Substitutions in a minibinder directed at a VbhA antitoxin domain

The target was an antitoxin VbhA domain-containing protein from Actinomycetes, possibly a single domain of it: MIETLSVREAREQLPSVLERFRNGDRRPVGVGSHRKTEAVMVPVEVFDELTAERARSLTQASASVRAEGLTVGADVEAIAERWARGEISTVQMRELVRRLYDAP

The site comprised helices and a connecting loop. The starting design was an 80-residue helical minibinder: MSEEEDPRVRGLRRMARALARYAQKVEDGEEDVEEYYYTFQYWWAALYSPAEKNGLKKEAEFLERIAERVERIRERRRRQ

Computed backbone of the complex, before any changes:
Amino acid sequence: MIETLSVREAREQLPSVLERFRNGDRRPVGVGSHRKTEAVMVPVEVFDELTAERARSLTQASASVRAEGLTVGADVEAIAERWARGEISTVQMRELVRRLYDAP
Amino acid sequence: MSEEEDPRVRGLRRMARALARYAQKVEDGEEDVEEYYYTFQYWWAALYSPAEKNGLKKEAEFLERIAERVERIRERRRRQ
Repeated sequence: MIETLSVREAREQLPSVLERFRNGDRRPVGVGSHRKTEAVMVPVEVFDELTAERARSLTQASASVRAEGLTVGADVEAIAERWARGEISTVQMRELVRRLYDAP
Repeated sequence: MSEEEDPRVRGLRRMARALARYAQKVEDGEEDVEEYYYTFQYWWAALYSPAEKNGLKKEAEFLERIAERVERIRERRRRQ
């Protein structure tokens, strides 16, 4: 599905991949092995678009909650933003949110 | 019931029930869990926060159960 390069191939082909991205090719390029893609290279604008969509979904959900007269905590919003940027996993996000309310 | 008199609690419950309906559709195969997984997780966080802030323990527990149900379904579907 995704074109996947070995580490050696990725090292050798990185300038070519970046040139393809600069020329408007948006297709992901995988890095890993024949059996498993471990990482994916995308143009920065694709990454920005994908993370912006996650952030818009958060804004929409927060707006709906506020429309009912409730508030989403600022600490929860900060955790969700890190998640939207891909900095933490979904499991990590839920655990961090739970711990905000788990204090003795 | 004092919770029925609070429109904010009614709103929270309505939205939590919508998440439960999503989880049911995913379990029944009517929705693709991967298509809406991240939207669901945003909604979970947005509802869990006010549920806990307002002392709505039953609603928070309900949201926890829904999140775990969806996660189990996703894990099953990701196994080849």

All structures and binding outcomes came from computation, not measurement. Each variant was built on, and compared with, the best design so far, called the reference. Substituted positions always belong to the binder.

The first variant combined Y to G at position 36, Q to W at 41 and K to A at 53. In the second helix, Y36 had no steady partner, Q41 lay against target W83 and T90, and K53 met target Y101. Predicted affinity trailed that of the reference. No reliable complex emerged; tryptophan may have crowded the site, or glycine loosened the helix.

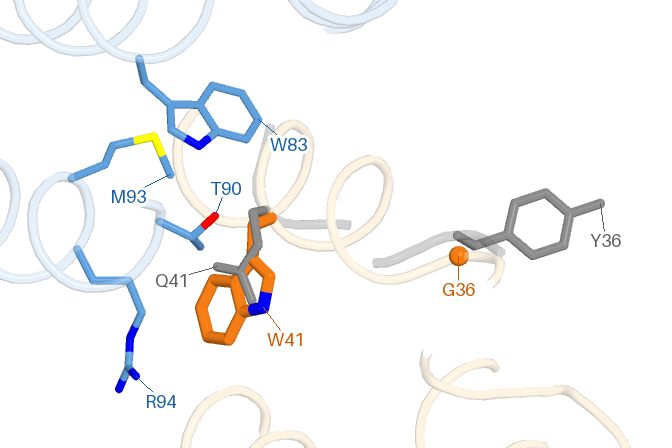
Q to W at 41 and Y to G at 36 (old gray, new orange), with target W83, T90, M93 and R94 (blue). Dashes in these pictures mark polar contacts in a single prediction; the text follows the consensus of the predictions, so the two can differ.

Next came Q to I at position 41 and W to N at 44, where tryptophan rested on target R94 and V97. Relative to the reference, modelled affinity was sharply lowered. The binder could not be placed reliably, plausibly because asparagine lacks tryptophan's broad surface, although isoleucine may have contributed.

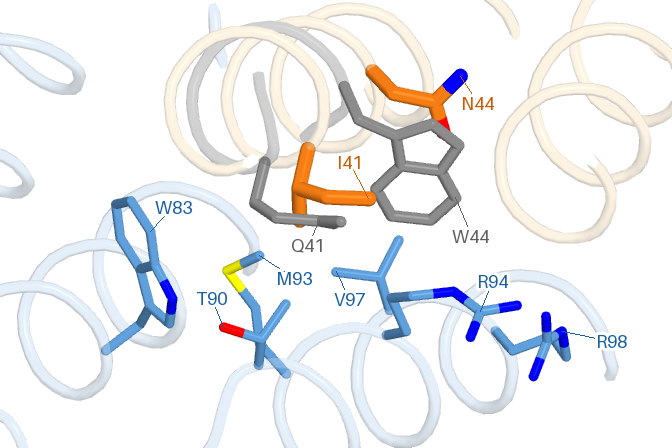
Q to I at 41 and W to N at 44, with target W83, T90, R94 and V97.

P to Y at position 7, which grazed target E68, accompanied Y to F at 42, which contacted target S57, L58 and W83. The pair left a weaker predicted binder. Y7 stayed peripheral, while F42 exchanged target S57 for A80, suggesting that the hydroxyl helped position the ring.

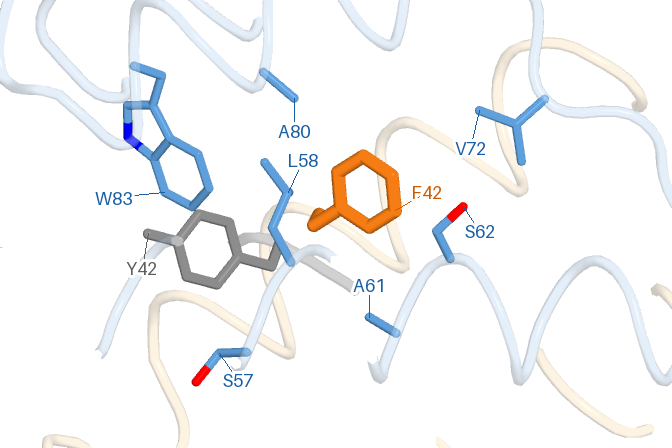
Y to F at 42, with target S57, L58, A80 and W83.

P to I at position 50 and E to K at 52 altered residues touching target L70 and Y101, respectively. The computed result was improved binding, and both were carried forward. Each kept its partner. Elsewhere, binder W43 gained a hydrogen bond to the target A61 backbone and binder W44 reached target R98, though some other contacts lapsed. Removing proline may have relaxed the helix while offering leucine a larger nonpolar neighbour.

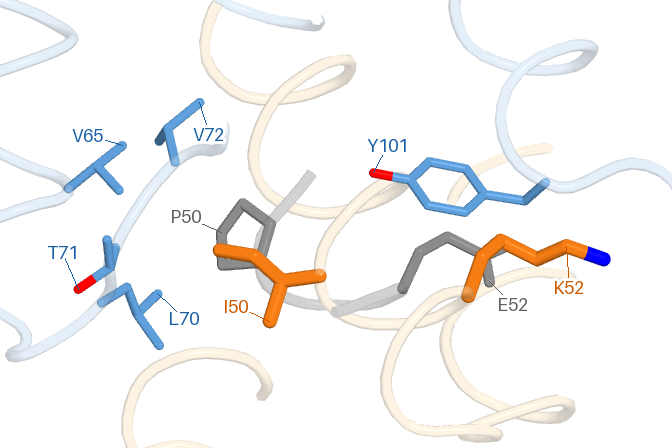
P to I at 50 and E to K at 52, with target L70 and Y101.

Another variant carried L to K at position 12, Y to I at 38 and E to V at 64. L12 grazed target L70, Y38 hydrogen-bonded to target R54, and E64 formed a salt bridge with target R98. Put simply, this binder was predicted to stick less tightly. I38 and V64 kept their neighbours but lost those polar bonds, a likely cost.

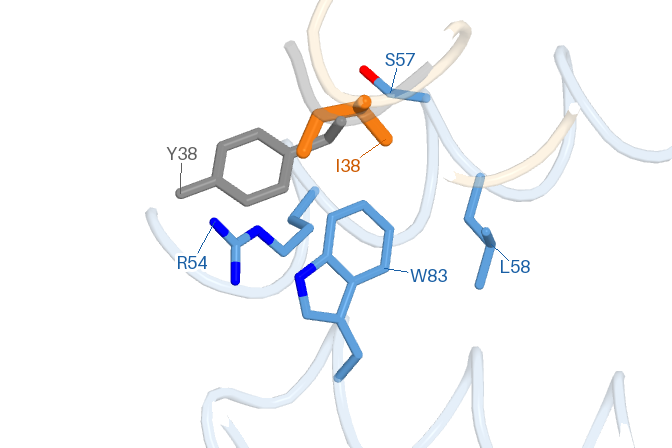
Y to I at 38, with target R54, S57 and W83.

I to L at position 50, beside target L70, was paired with E to K at 64, the partner of target R98. Under these substitutions, expected affinity went down. L50 still met target L70, but K64 disengaged, perhaps repelled by arginine. A new salt bridge from binder K52 to target D102 apparently did not compensate.

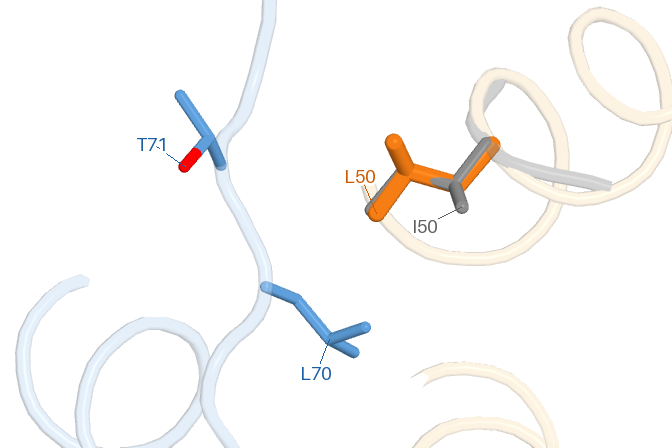
I to L at 50, with target L70 and T71.

In the first helix, R to T at position 8, which touched target L70, joined A to K at 18, which lacked a steady partner. Predicted affinity roughly equalled that of the reference, which was retained. T8 largely withdrew while K18 formed a salt bridge with target E68, possibly offsetting effects.

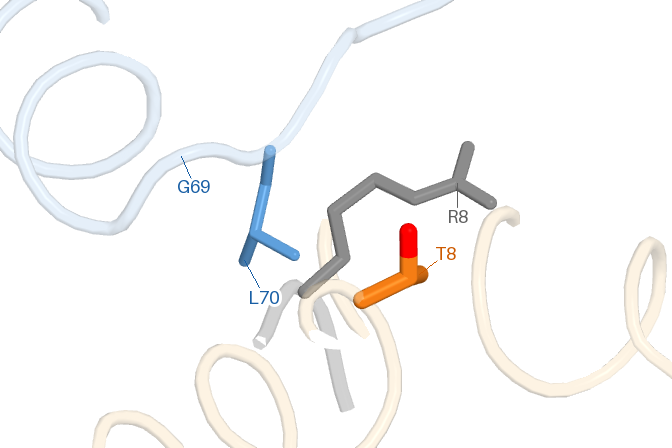
R to T at 8, with target G69 and L70.

M to Y at position 15 came with Y to E at 37. M15 spanned target S64, V65 and E68, and Y37 covered target T90. Against the reference, computed affinity was lowered. E37 kept its partner, but Y15 retained only target E68, suggesting that flexible methionine fitted better than a rigid ring.

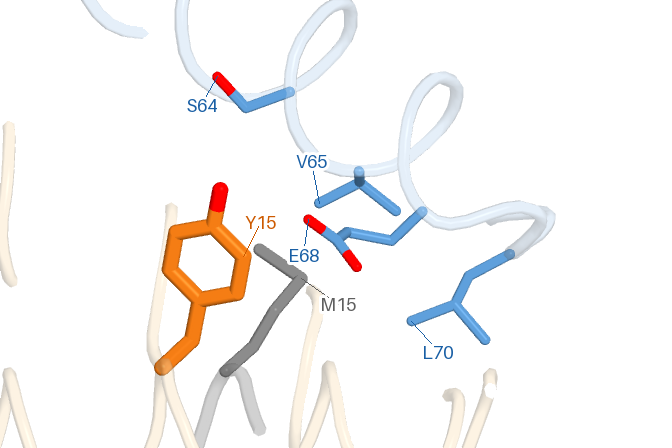
M to Y at 15, with target S64, V65 and E68.

Q to K at position 41 was combined with S to F at 49. Q41 touched target W83 and T90 and hydrogen-bonded to target R94; S49 adjoined target Y101. These substitutions left a far weaker predicted binder, with no dependable bound arrangement. Charge repulsion near target R94 or crowding by phenylalanine could have been responsible.

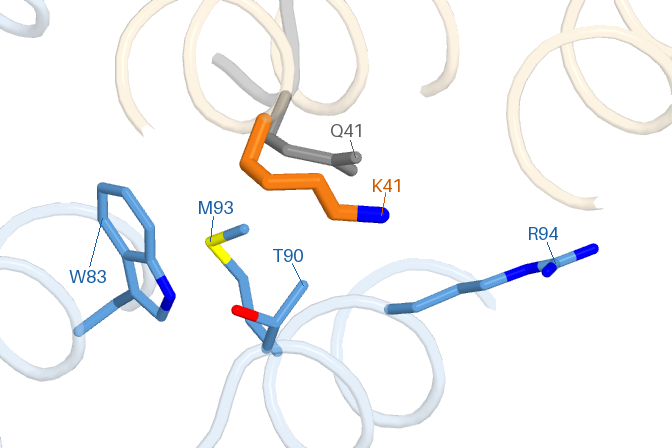
Q to K at 41, with target W83, T90 and R94.

Y to F at position 38, against target R54 and W83, accompanied the reversion K to E at 52, against target Y101. The modelled result was essentially no change in binding, and neither was kept. F38 traded its hydrogen bond for broader packing, and E52 kept its partner. This hinted that I50, more than K52, underlay the earlier gain.

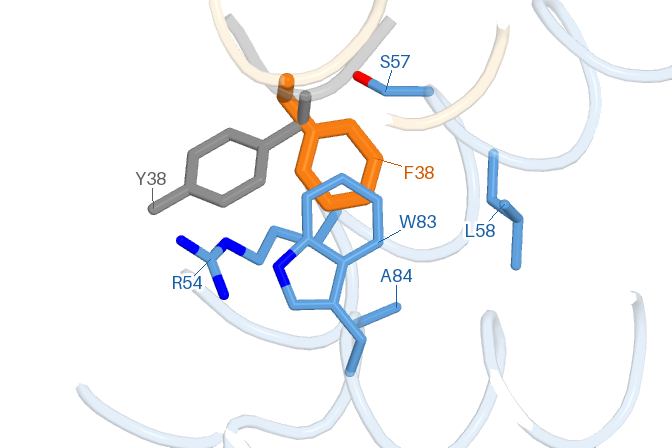
Y to F at 38, with target R54, L58, W83 and A84.

Y to F at position 48, which lay along target R98, was tried with K to A at 53, then only brushing target Y101. The binder was predicted to stick much as before, so the reference stood. Contacts were unchanged, suggesting that neither the hydroxyl nor the lysine charge mattered much.

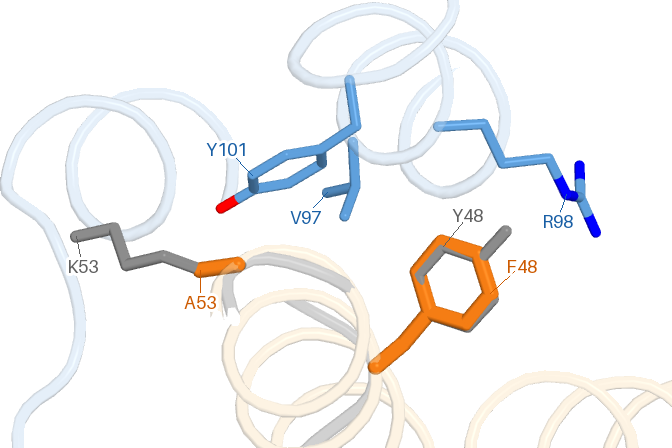
Y to F at 48 and K to A at 53, with target V97, R98 and Y101.

R to T at position 8 was then combined with T to I at 39 and F to L at 40. R8 touched target L70, T39 skimmed target S57 and A61, and F40 had no steady partner. Predicted affinity went up, and all three entered the reference. I39 settled against target S57 and A61, and binder Y37 gained a hydrogen bond to target T90. With T8 marginal and L40 unengaged, isoleucine's added nonpolar bulk was the likeliest cause, though it was not tested alone.

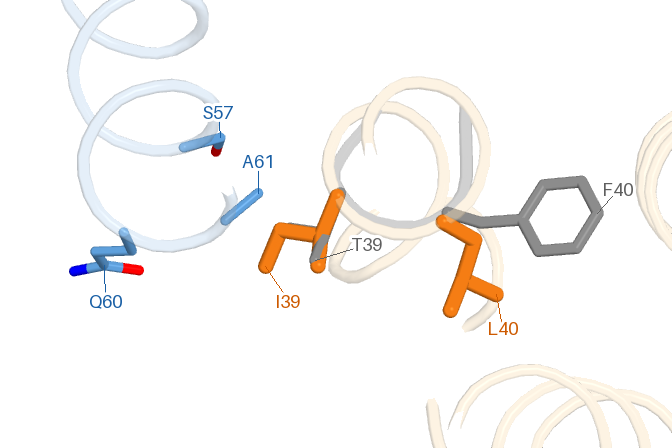
T to I at 39 and F to L at 40, with target S57, Q60 and A61.

The next substitutions were Y to I at position 42, W to Y at 43 and A to Y at 67. Y42 sat among target L58, A61, S62 and A80 and hydrogen-bonded to target E77; W43 bonded to the target A61 backbone; A67 grazed target R94. Computed affinity fell short of the reference's. Y43 and Y67 bonded to target S64 and R94, respectively, but the original hydrogen bonds and binder I39's packing disappeared, probably outweighing those gains.

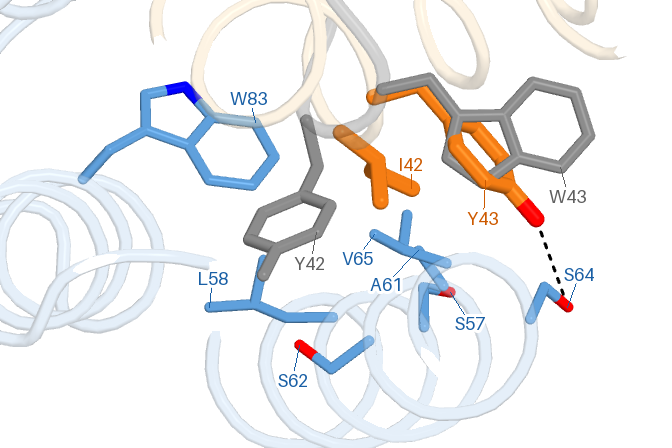
Y to I at 42 and W to Y at 43, with target L58, A61, S64 and W83.

G to L at position 11, barely reaching target E68 and L70, was paired with Y to G at the unengaged position 36. This left a weaker binder in the prediction. L11 engaged both target residues, but binder Y37 lost its hydrogen bond and I39 left target A61. Glycine may have destabilized their helix, consistent with the first variant.

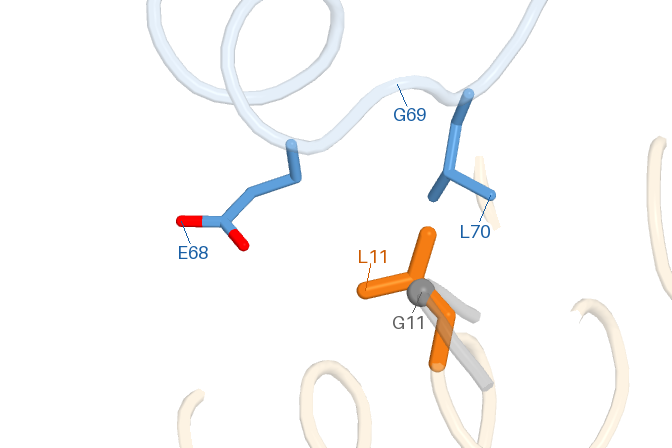
G to L at 11, with target E68, G69 and L70.

Y to F at position 38, L to R at 47 and E to L at 64 changed residues that bonded to target R54, brushed target L70 and paired with target R98, respectively. The predicted result was a large loss of binding, without a credible complex. Since F38 had been tolerated earlier, a charge near the nonpolar loop or the missing salt bridge seemed more likely responsible.

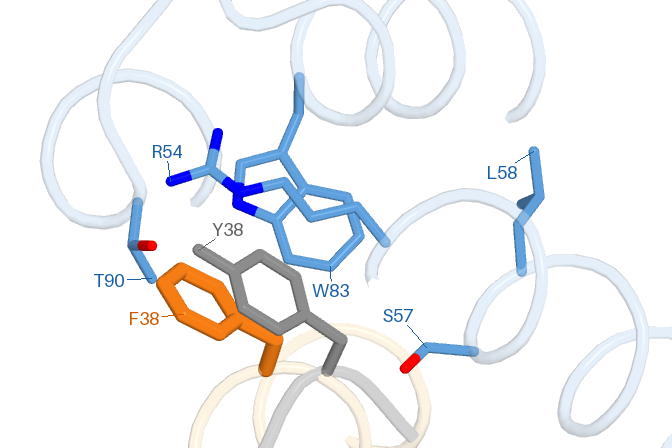
Y to F at 38, with target R54, S57 and W83.

Y to F at position 38 was also tried with K to R at 53 and E to M at 68. Y38 bonded to target R54, K53 touched target Y101, and binder E68 formed a salt bridge with target R94. The variant was expected to stick about as tightly and was not adopted. F38 and M68 packed against their former partners, while R53 hydrogen-bonded to the target T71 backbone. Binder E71 regained a salt bridge with target R94, perhaps compensating.

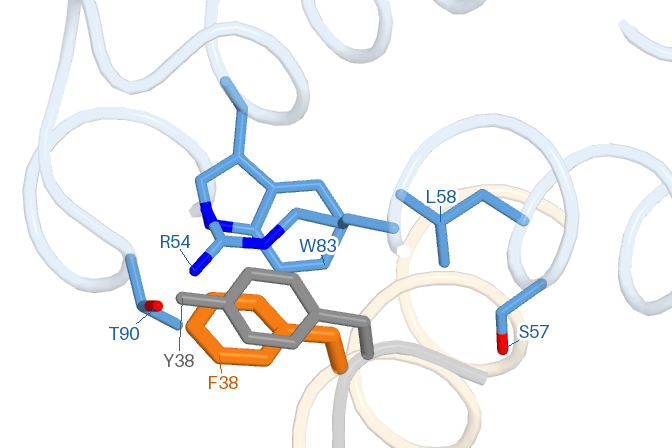
Y to F at 38, with target R54, W83 and T90.

The best design, predicted to bind far better than the start, carried T8, I39, L40, I50 and K52: MSEEEDPTVRGLRRMARALARYAQKVEDGEEDVEEYYYILQYWWAALYSIAKKNGLKKEAEFLERIAERVERIRERRRRQ

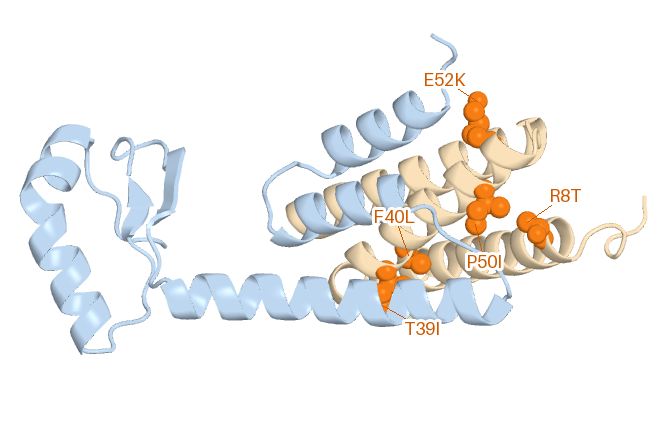
The final complex, with the target pale blue, the binder pale orange and substituted side chains as orange spheres.

The predictions favored an interface carried by the binder's second helix, although grouped substitutions left individual roles inferred. They favored glutamine at 41 beside target W83 and T90, hydrogen-bonding aromatics at 42 and 43 around target A61, and tryptophan at 44 over target R94 and V97. Isoleucine suited 39, facing target S57 and A61, and 50, facing target L70. Methionine at 15, tyrosine at 37 and glutamate at 64, opposite target R98, appeared worth keeping, whereas 38 and 48 accepted tyrosine or phenylalanine. The predictions disfavored variants with glycine at 36, arginine at 47, phenylalanine at 49, a replacement for Q41, smaller residues at 42 to 44, or no negative charge at 64.